# A minibinder for the ribonuclease P protein component

The surface in question combines several β-strands with neighboring helices and loops, and it belongs to the ribonuclease P protein component from Verrucomicrobiota. The structures here are modeled, so every effect on binding is a prediction, not a measurement.

The target's sequence: MRFGKINRLRLAKDFELVKADSTKADCSAFVFYLRPAPERGFSRLAVVTGRRIGCAVERNRARRIIREIFRKTAPEFETACDIIVFMRRGWEKFDFRALEAKFAKAARRALSQKRDAKI

The starting binder, a 94-residue minibinder: QEEIAEIAQEIEELFEKIEEEEEKESEASEDKLLELFDKLMELLEALLRALKRSGRSTVSASSSGGSLTVTITDDGDLIVKYGDWDFLYLPAPQ

Folding the sequences together gives this model.
Amino acid sequence: MRFGKINRLRLAKDFELVKADSTKADCSAFVFYLRPAPERGFSRLAVVTGRRIGCAVERNRARRIIREIFRKTAPEFETACDIIVFMRRGWEKFDFRALEAKFAKAARRALSQKRDAKI
Amino acid sequence: QEEIAEIAQEIEELFEKIEEEEEKESEASEDKLLELFDKLMELLEALLRALKRSGRSTVSASSSGGSLTVTITDDGDLIVKYGDWDFLYLPAPQ
Repeated sequence: MRFGKINRLRLAKDFELVKADSTKADCSAFVFYLRPAPERGFSRLAVVTGRRIGCAVERNRARRIIREIFRKTAPEFETACDIIVFMRRGWEKFDFRALEAKFAKAARRALSQKRDAKI
Repeated sequence: QEEIAEIAQEIEELFEKIEEEEEKESEASEDKLLELFDKLMELLEALLRALKRSGRSTVSASSSGGSLTVTITDDGDLIVKYGDWDFLYLPAPQ
């Protein structure tokens, strides 16, 4: 019987293992995934918070912060895209501007890589 | 009503596919996972529209693979819970 959850996405544990095994990217507050969606004409966001991130109030705050960053940053994207953010424990030590910079940098890098891969 | 249940069932089945793909732990699985999450976003938008048409703000579904709860927040976003997943989905601007 499957217990209804994704082993790799048990966020605190799996992200800690990925973090330990990878070259250190400045994503300590969250993990960022992006897919270009140029035909759709608008961007979408999912913010994932596991129960181990914090209590409900802290998880709500994390989601609201990333939501606000997305709404400020998405109009500047060169193409519409879908974004998934997986929050990590320790995200709260970064202020809004730091999280915004990380988000924008991750988006810029991801869009450049996807464009190159299509060539 | 039946539309909402059907969409919720499709979402639950998609989560099961996401869980299966996550277990592979490969680089190719990451691209496939992003594709699966894209499909999830489409279903969530369809569910949101169906919930609004029927005047509902929540739906729950249970199966052998897990339980799903989707709730429309006061801001018009979706809070999605399935197993250990707990996330916010921002639908397209209206």

Each variant is built on, and compared with, the best design so far, called the incumbent. Mutations always name binder residues.

## The binder's helices

The starting design has no reliable pose, so E19, in its first helix, has no known partner. Does E19->D leave the target bound more firmly? No, the predicted hold is about as firm, and the start remains the incumbent. The shorter acid brings no convincing pose either.

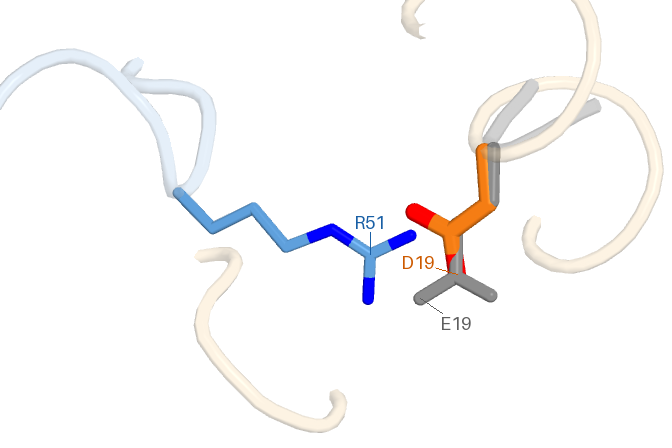
E19->D near target R51, with the old binder overlaid on the new pose; in close-ups the old side chain is gray, the new one orange and the target's residues blue. Here and below, any dashes link polar atoms that lie close in one sampled model; only those that persist from model to model count as bonds in the text.

D38 and E42, in the second helix, also lack defined contacts. What do D38->F and E42->D do to affinity? They raise predicted affinity greatly, and both are carried forward. F38 packs against target R35, D82 and I84, while D42 forms a salt bridge with target R44. An aromatic anchor beside a charge pair plausibly settles the helix, though neither mutation is tested alone.

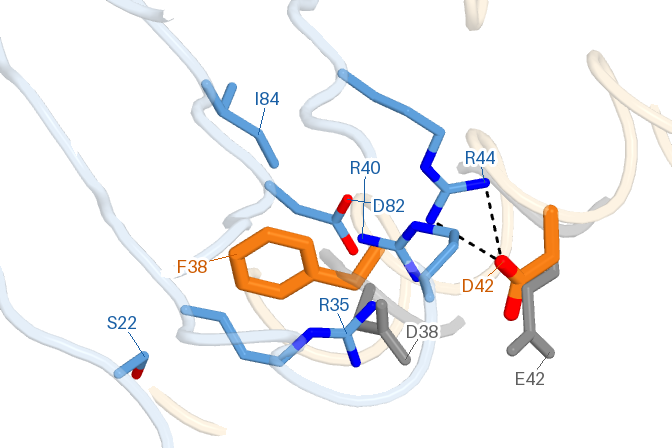
D38->F and E42->D with target S22, R35, R40, R44, D82 and I84.

E30 forms a salt bridge with target K24 and a hydrogen bond to Y33, while E45 grazes target R44. Is the variant with E30->T and E45->R worse at binding than the incumbent? Yes, it is predicted to be worse. The pose shifts, T30 finds no lasting partner, and R45 sits near target R40 and R44, where like charges probably repel.

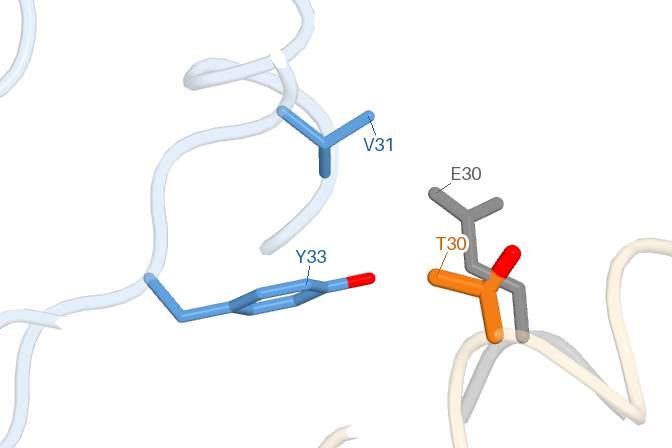
E30->T with target V31 and Y33, the old binder overlaid on the new pose.

## The fourth strand and the tail

Y89, in the fourth strand, rests on target R44, and P93, in the tail, brushes target F42. With Y89->F and P93->R, does the binder bind more tightly? Yes, modeled binding is tighter, and this becomes the incumbent. F89 stays on target R44, R93 packs on target F42, and binder E45 gains a salt bridge to R44. Losing the hydroxyl or freeing the tail from proline may help; the two cannot be separated.

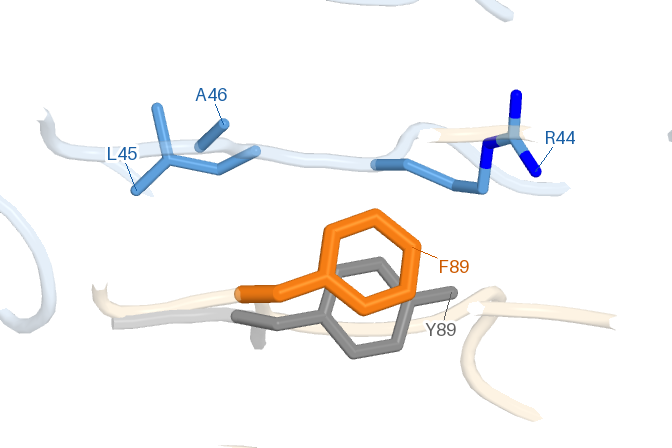
Y89->F with target R44, L45 and A46.

F87 lies against target V48, and Q94 only skims target F42. Do F87->E and Q94->R give a firmer hold? No, the computed hold is weaker. E87 still meets target V48, but R94 has no stable contact. A carboxylate is probably a poor partner for valine, although the tail mutation may share the blame.

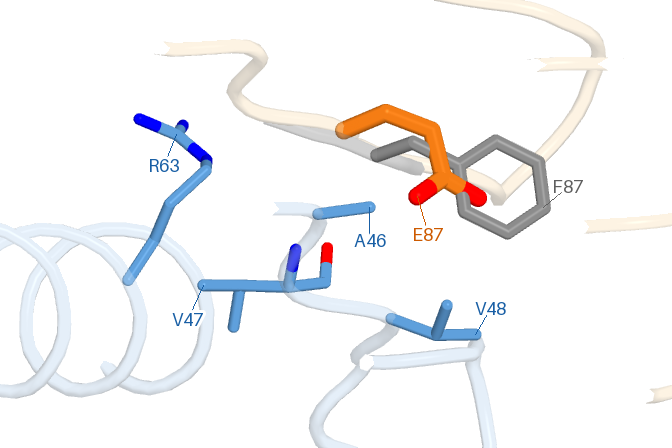
F87->E with target A46, V47, V48 and R63.

Binder D75 pairs with target R67, and R93 leans on target F42. How do D75->N and R93->L affect affinity? They reduce it, by prediction. N75 touches target R67 without a salt bridge, and L93 moves to target R71, A74 and P75. The missing charge or the displaced tail could account for the drop.

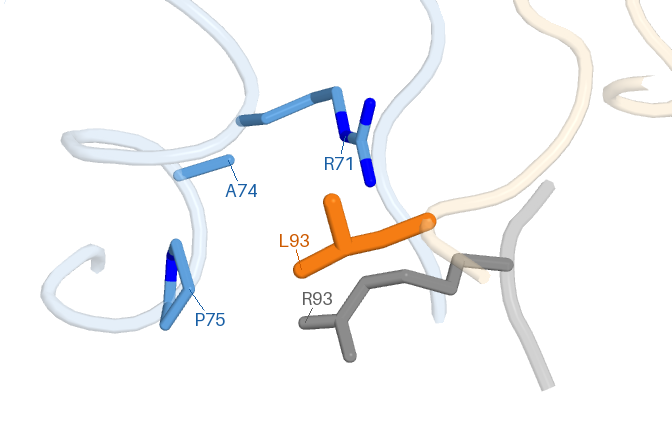
R93->L with target R71, A74 and P75, the old binder overlaid on the new pose.

L88 makes a backbone hydrogen bond with target V47 and packs on R63 and R67, while E30 holds target K24 and Y33. Is the variant with E30->Q and L88->N a poorer binder? Yes, far poorer in the model. Q30 merely grazes target L9. N88 keeps the backbone bond and target R63 but loses R67, and binder D77 loses its salt bridge to target R71. Weakening separate parts of the interface together may explain the size of the loss.

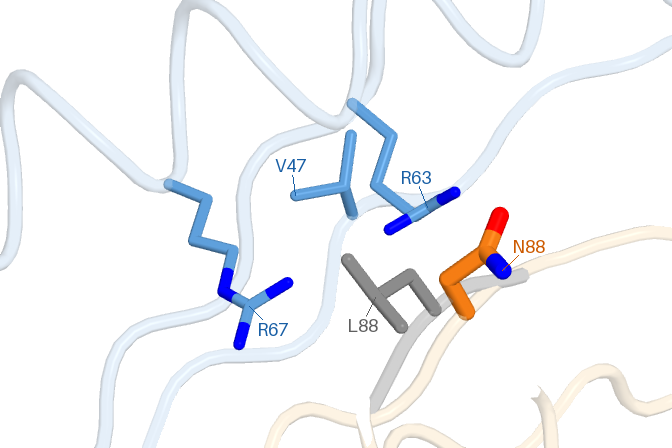
L88->N with target V47, R63 and R67.

Does L88->Y alone, replacing the leucine that lies on target R63 and R67, make binding tighter? No, predicted binding is weaker. Y88 keeps those contacts and adds packing on target V47, but binder E45 loses its salt bridge to target R44, and binder D84 and D86 lose contacts with target R51 and T49. The bulky ring may disturb the strand's seating.

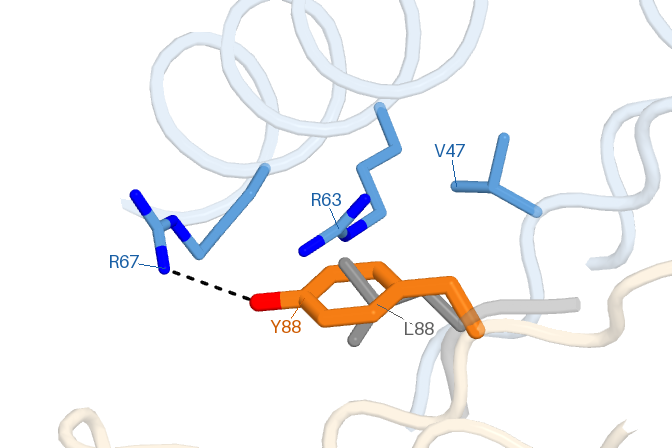
L88->Y with target V47, R63 and R67.

## Helices and strand along the target's sheet

F37, in the second helix, packs on target V48 and F86. Binder D86 bonds to target T49 through the backbone and forms salt bridges with R59 and R63. Do F37->G and D86->R leave the target held more firmly? No, the prediction is for a far weaker hold, with no credible pose left. Glycine removes packing and tends to destabilize helices, while arginine would face positive charges, so either could be responsible.

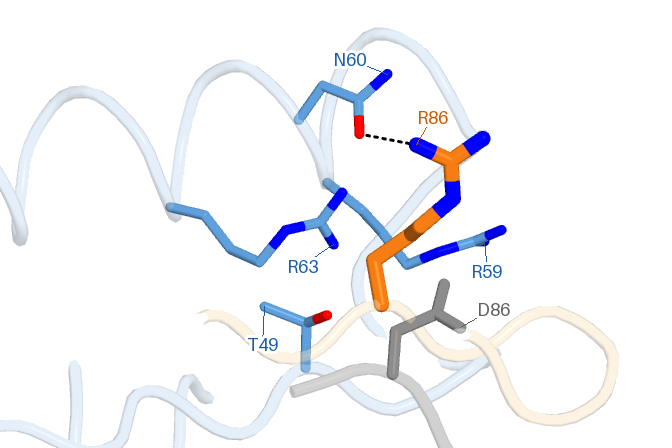
D86->R with target T49, R59, N60 and R63.

D31 lightly contacts target L9, and L88 lies across target R63 and R67. What happens to affinity with D31->Y and L88->M? Predicted affinity is left about where it was, and the incumbent stays. Y31 only brushes target L17 and A20. M88 reproduces leucine's contacts, as might be expected of a flexible side chain of similar size.

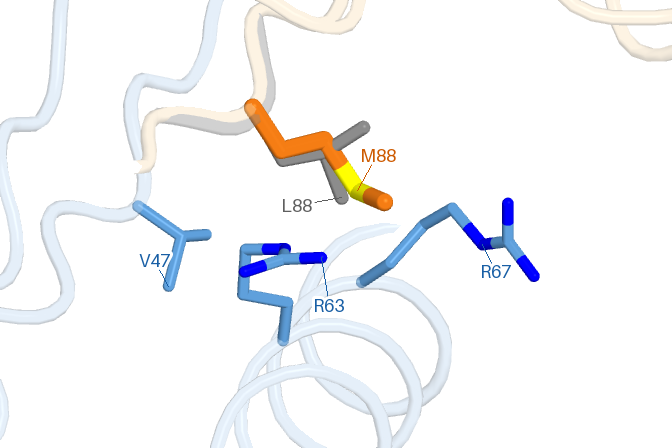
L88->M with target V47, R63 and R67.

L90 bonds to the backbone of target L45 and packs on L45, R67 and F70, while Q94 skims target F42. Do L90->F and Q94->R make a worse binder? Yes, the model rates it worse. F90 keeps the backbone bond but trades packing on target L45 for R71, and the salt bridges to target R44 and R71 from binder E45 and D77 disappear. The ring may be too large, though R94, again without a partner, could contribute.

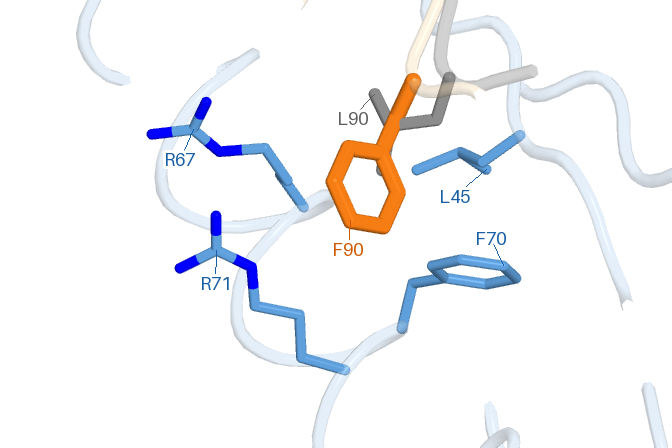
L90->F with target L45, R67, F70 and R71.

D42 pairs with target R35 and R44, E45 also pairs with R44, and F87 rests on target V48. Does the variant with D42->L, E45->M and F87->N bind more tightly? No, computed binding is much weaker, and no dependable pose remains. Removing the acids around target R44 along with a hydrophobic contact probably costs too much, but the individual shares are unknown.

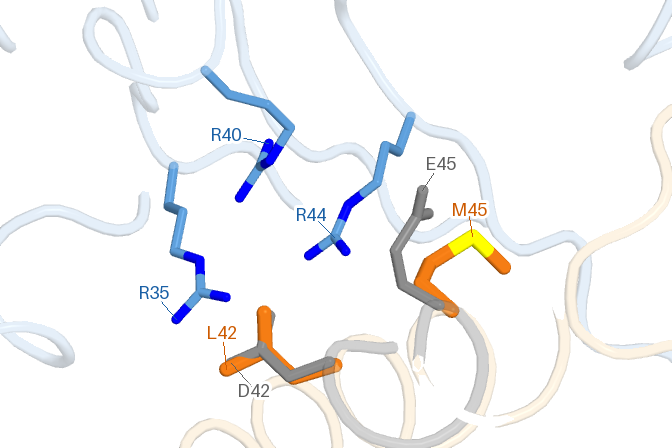
E45->M and D42->L with target R35, R40 and R44, the variant overlaid on the earlier design's pose.

E22 and E27 have no steady partners, whereas E30 engages target K24 and Y33. Is the hold firmer with E22->Y, E27->K and E30->S? No, it is predicted to be about as firm, so none is kept. The pose shifts: Y22 packs on target R10, K27 grazes target L17, and S30 makes no lasting contact. Binder E23 gains a salt bridge to target R10. The contacts of E30 thus seem replaceable, perhaps offset by these new ones.

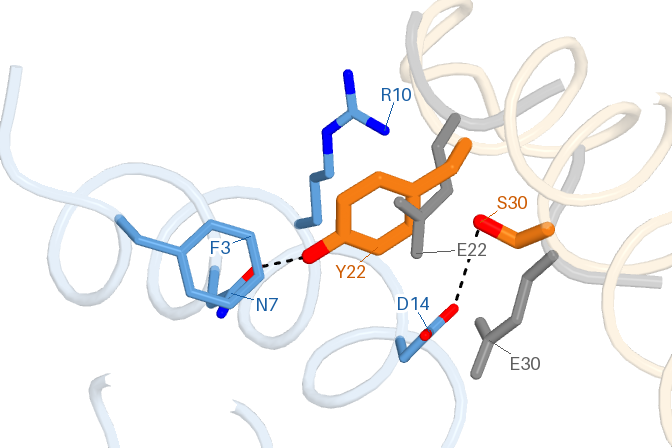
E22->Y and E30->S with target F3, N7, R10 and D14, the old binder overlaid on the new pose.

## The strand pairing and the second helix

L90 sits among target L45, R67 and F70. What does L90->V do to affinity? It raises predicted affinity, making a new incumbent. V90 keeps the same partners and backbone bond. Binder D42 gains a salt bridge to target R40, and binder D75 and D77 pack on target R67, although D77 loses its bridge to R71. Valine is compact and favors β-strands, which may let the strand seat better.

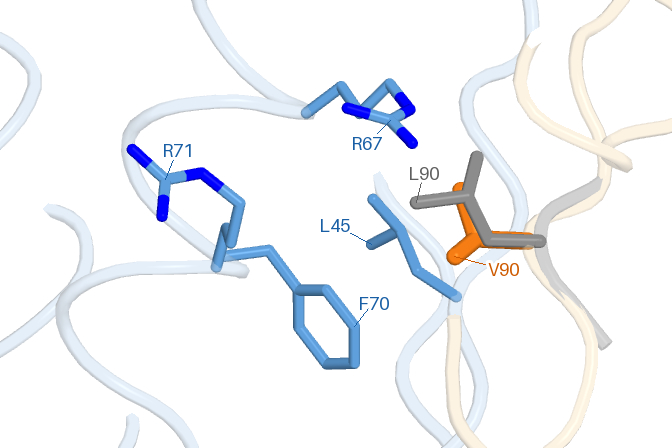
L90->V with target L45, R67, F70 and R71.

E35 has no regular contact, and L88 still rests on target R63 and R67. Is the variant with E35->D and L88->I worse than the incumbent? Yes, its modeled binding is worse. D35 also has no partner. I88 keeps the backbone bond and packs on target V47 and R63 but loses R67, suggesting that branching near the backbone fits this spot poorly.

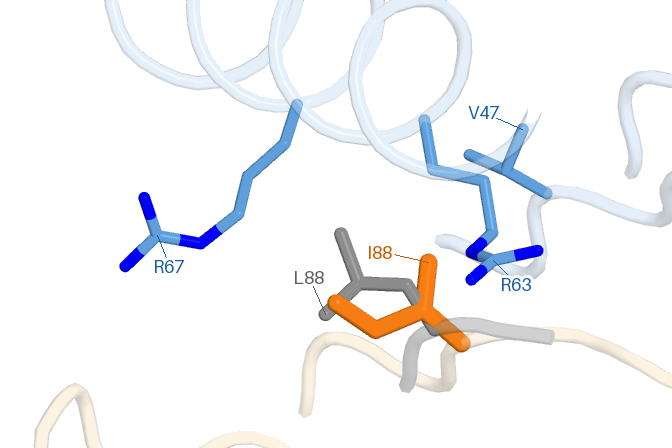
L88->I with target V47, R63 and R67.

L36, in the second helix, makes no sustained contact with the target. Does L36->S tighten binding? No, predicted binding is essentially unchanged, and the incumbent stands. S36 makes no contact either, which probably explains the indifference.

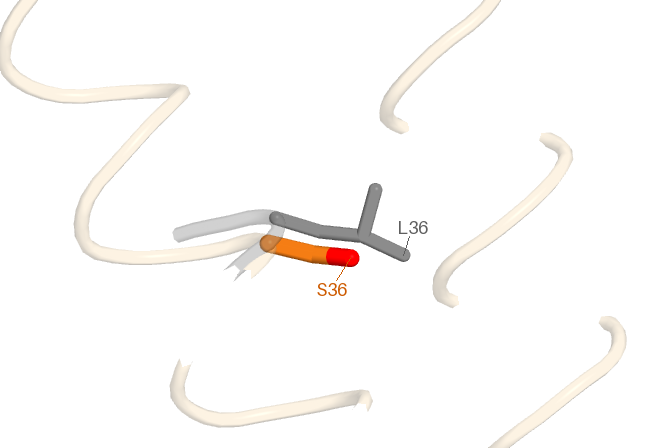
L36->S, with no target residue close enough to be drawn.

Q1 has no partner, F37 packs on target F86, and L88 lies on target R63 and R67. Do Q1->D, F37->V and L88->D leave the target bound more firmly? Yes, more firmly by prediction, and the mutations are kept. The pose shifts, D1 stays free, and V37 packs on target I84. D88 retains the backbone bond to target V47 and adds salt bridges to R63 and R67, while binder D77 regains its bridge to target R71. Matching the arginines' charge is an appealing explanation, but no variant isolates it.

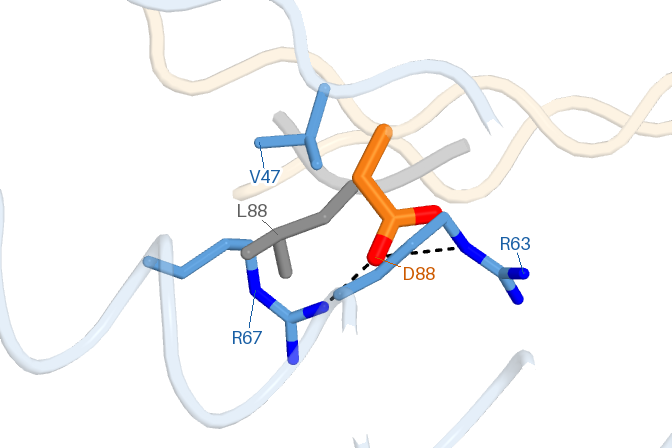
L88->D with target V47, R63 and R67.

## What this target wants

That last variant is the best overall, with a confidently modeled interface and far better predicted binding than the start. It carries Q1->D, F37->V, D38->F, E42->D, L88->D, Y89->F, L90->V and P93->R.

Its sequence: DEEIAEIAQEIEELFEKIEEEEEKESEASEDKLLELVFKLMDLLEALLRALKRSGRSTVSASSSGGSLTVTITDDGDLIVKYGDWDFDFVPARQ

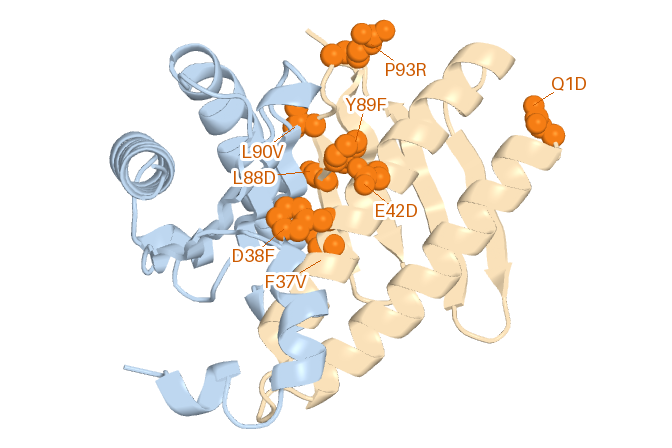
The final complex, with the target pale blue, the binder pale orange and the side chains that differ from the start as orange spheres.

The predictions favor a binder that extends the target's sheet, with backbone bonds from binder positions 86, 88 and 90 to target T49, V47 and L45. Along this strand they favor aspartates at 86 and 88 facing target R59, R63 and R67, phenylalanines at 87 and 89 against target V48 and R44, and a compact valine at 90 beside target L45 and F70.

On the second helix, the favored arrangement puts hydrophobic V37, F38 and M41 over target I84, with acidic D42 and E45 beside target R44. Binder D77 and D84 add salt bridges to target R67, R71 and R51. Binder positions 30 and 36 appear more forgiving.

The predictions argue against tyrosine at binder position 88. Less certainly, because these mutations came with others, they disfavor arginine at 45 or 86, polar replacements for F87, glycine at 37, asparagine or isoleucine at 88, a ring at 90, and removing the acids that face target R44.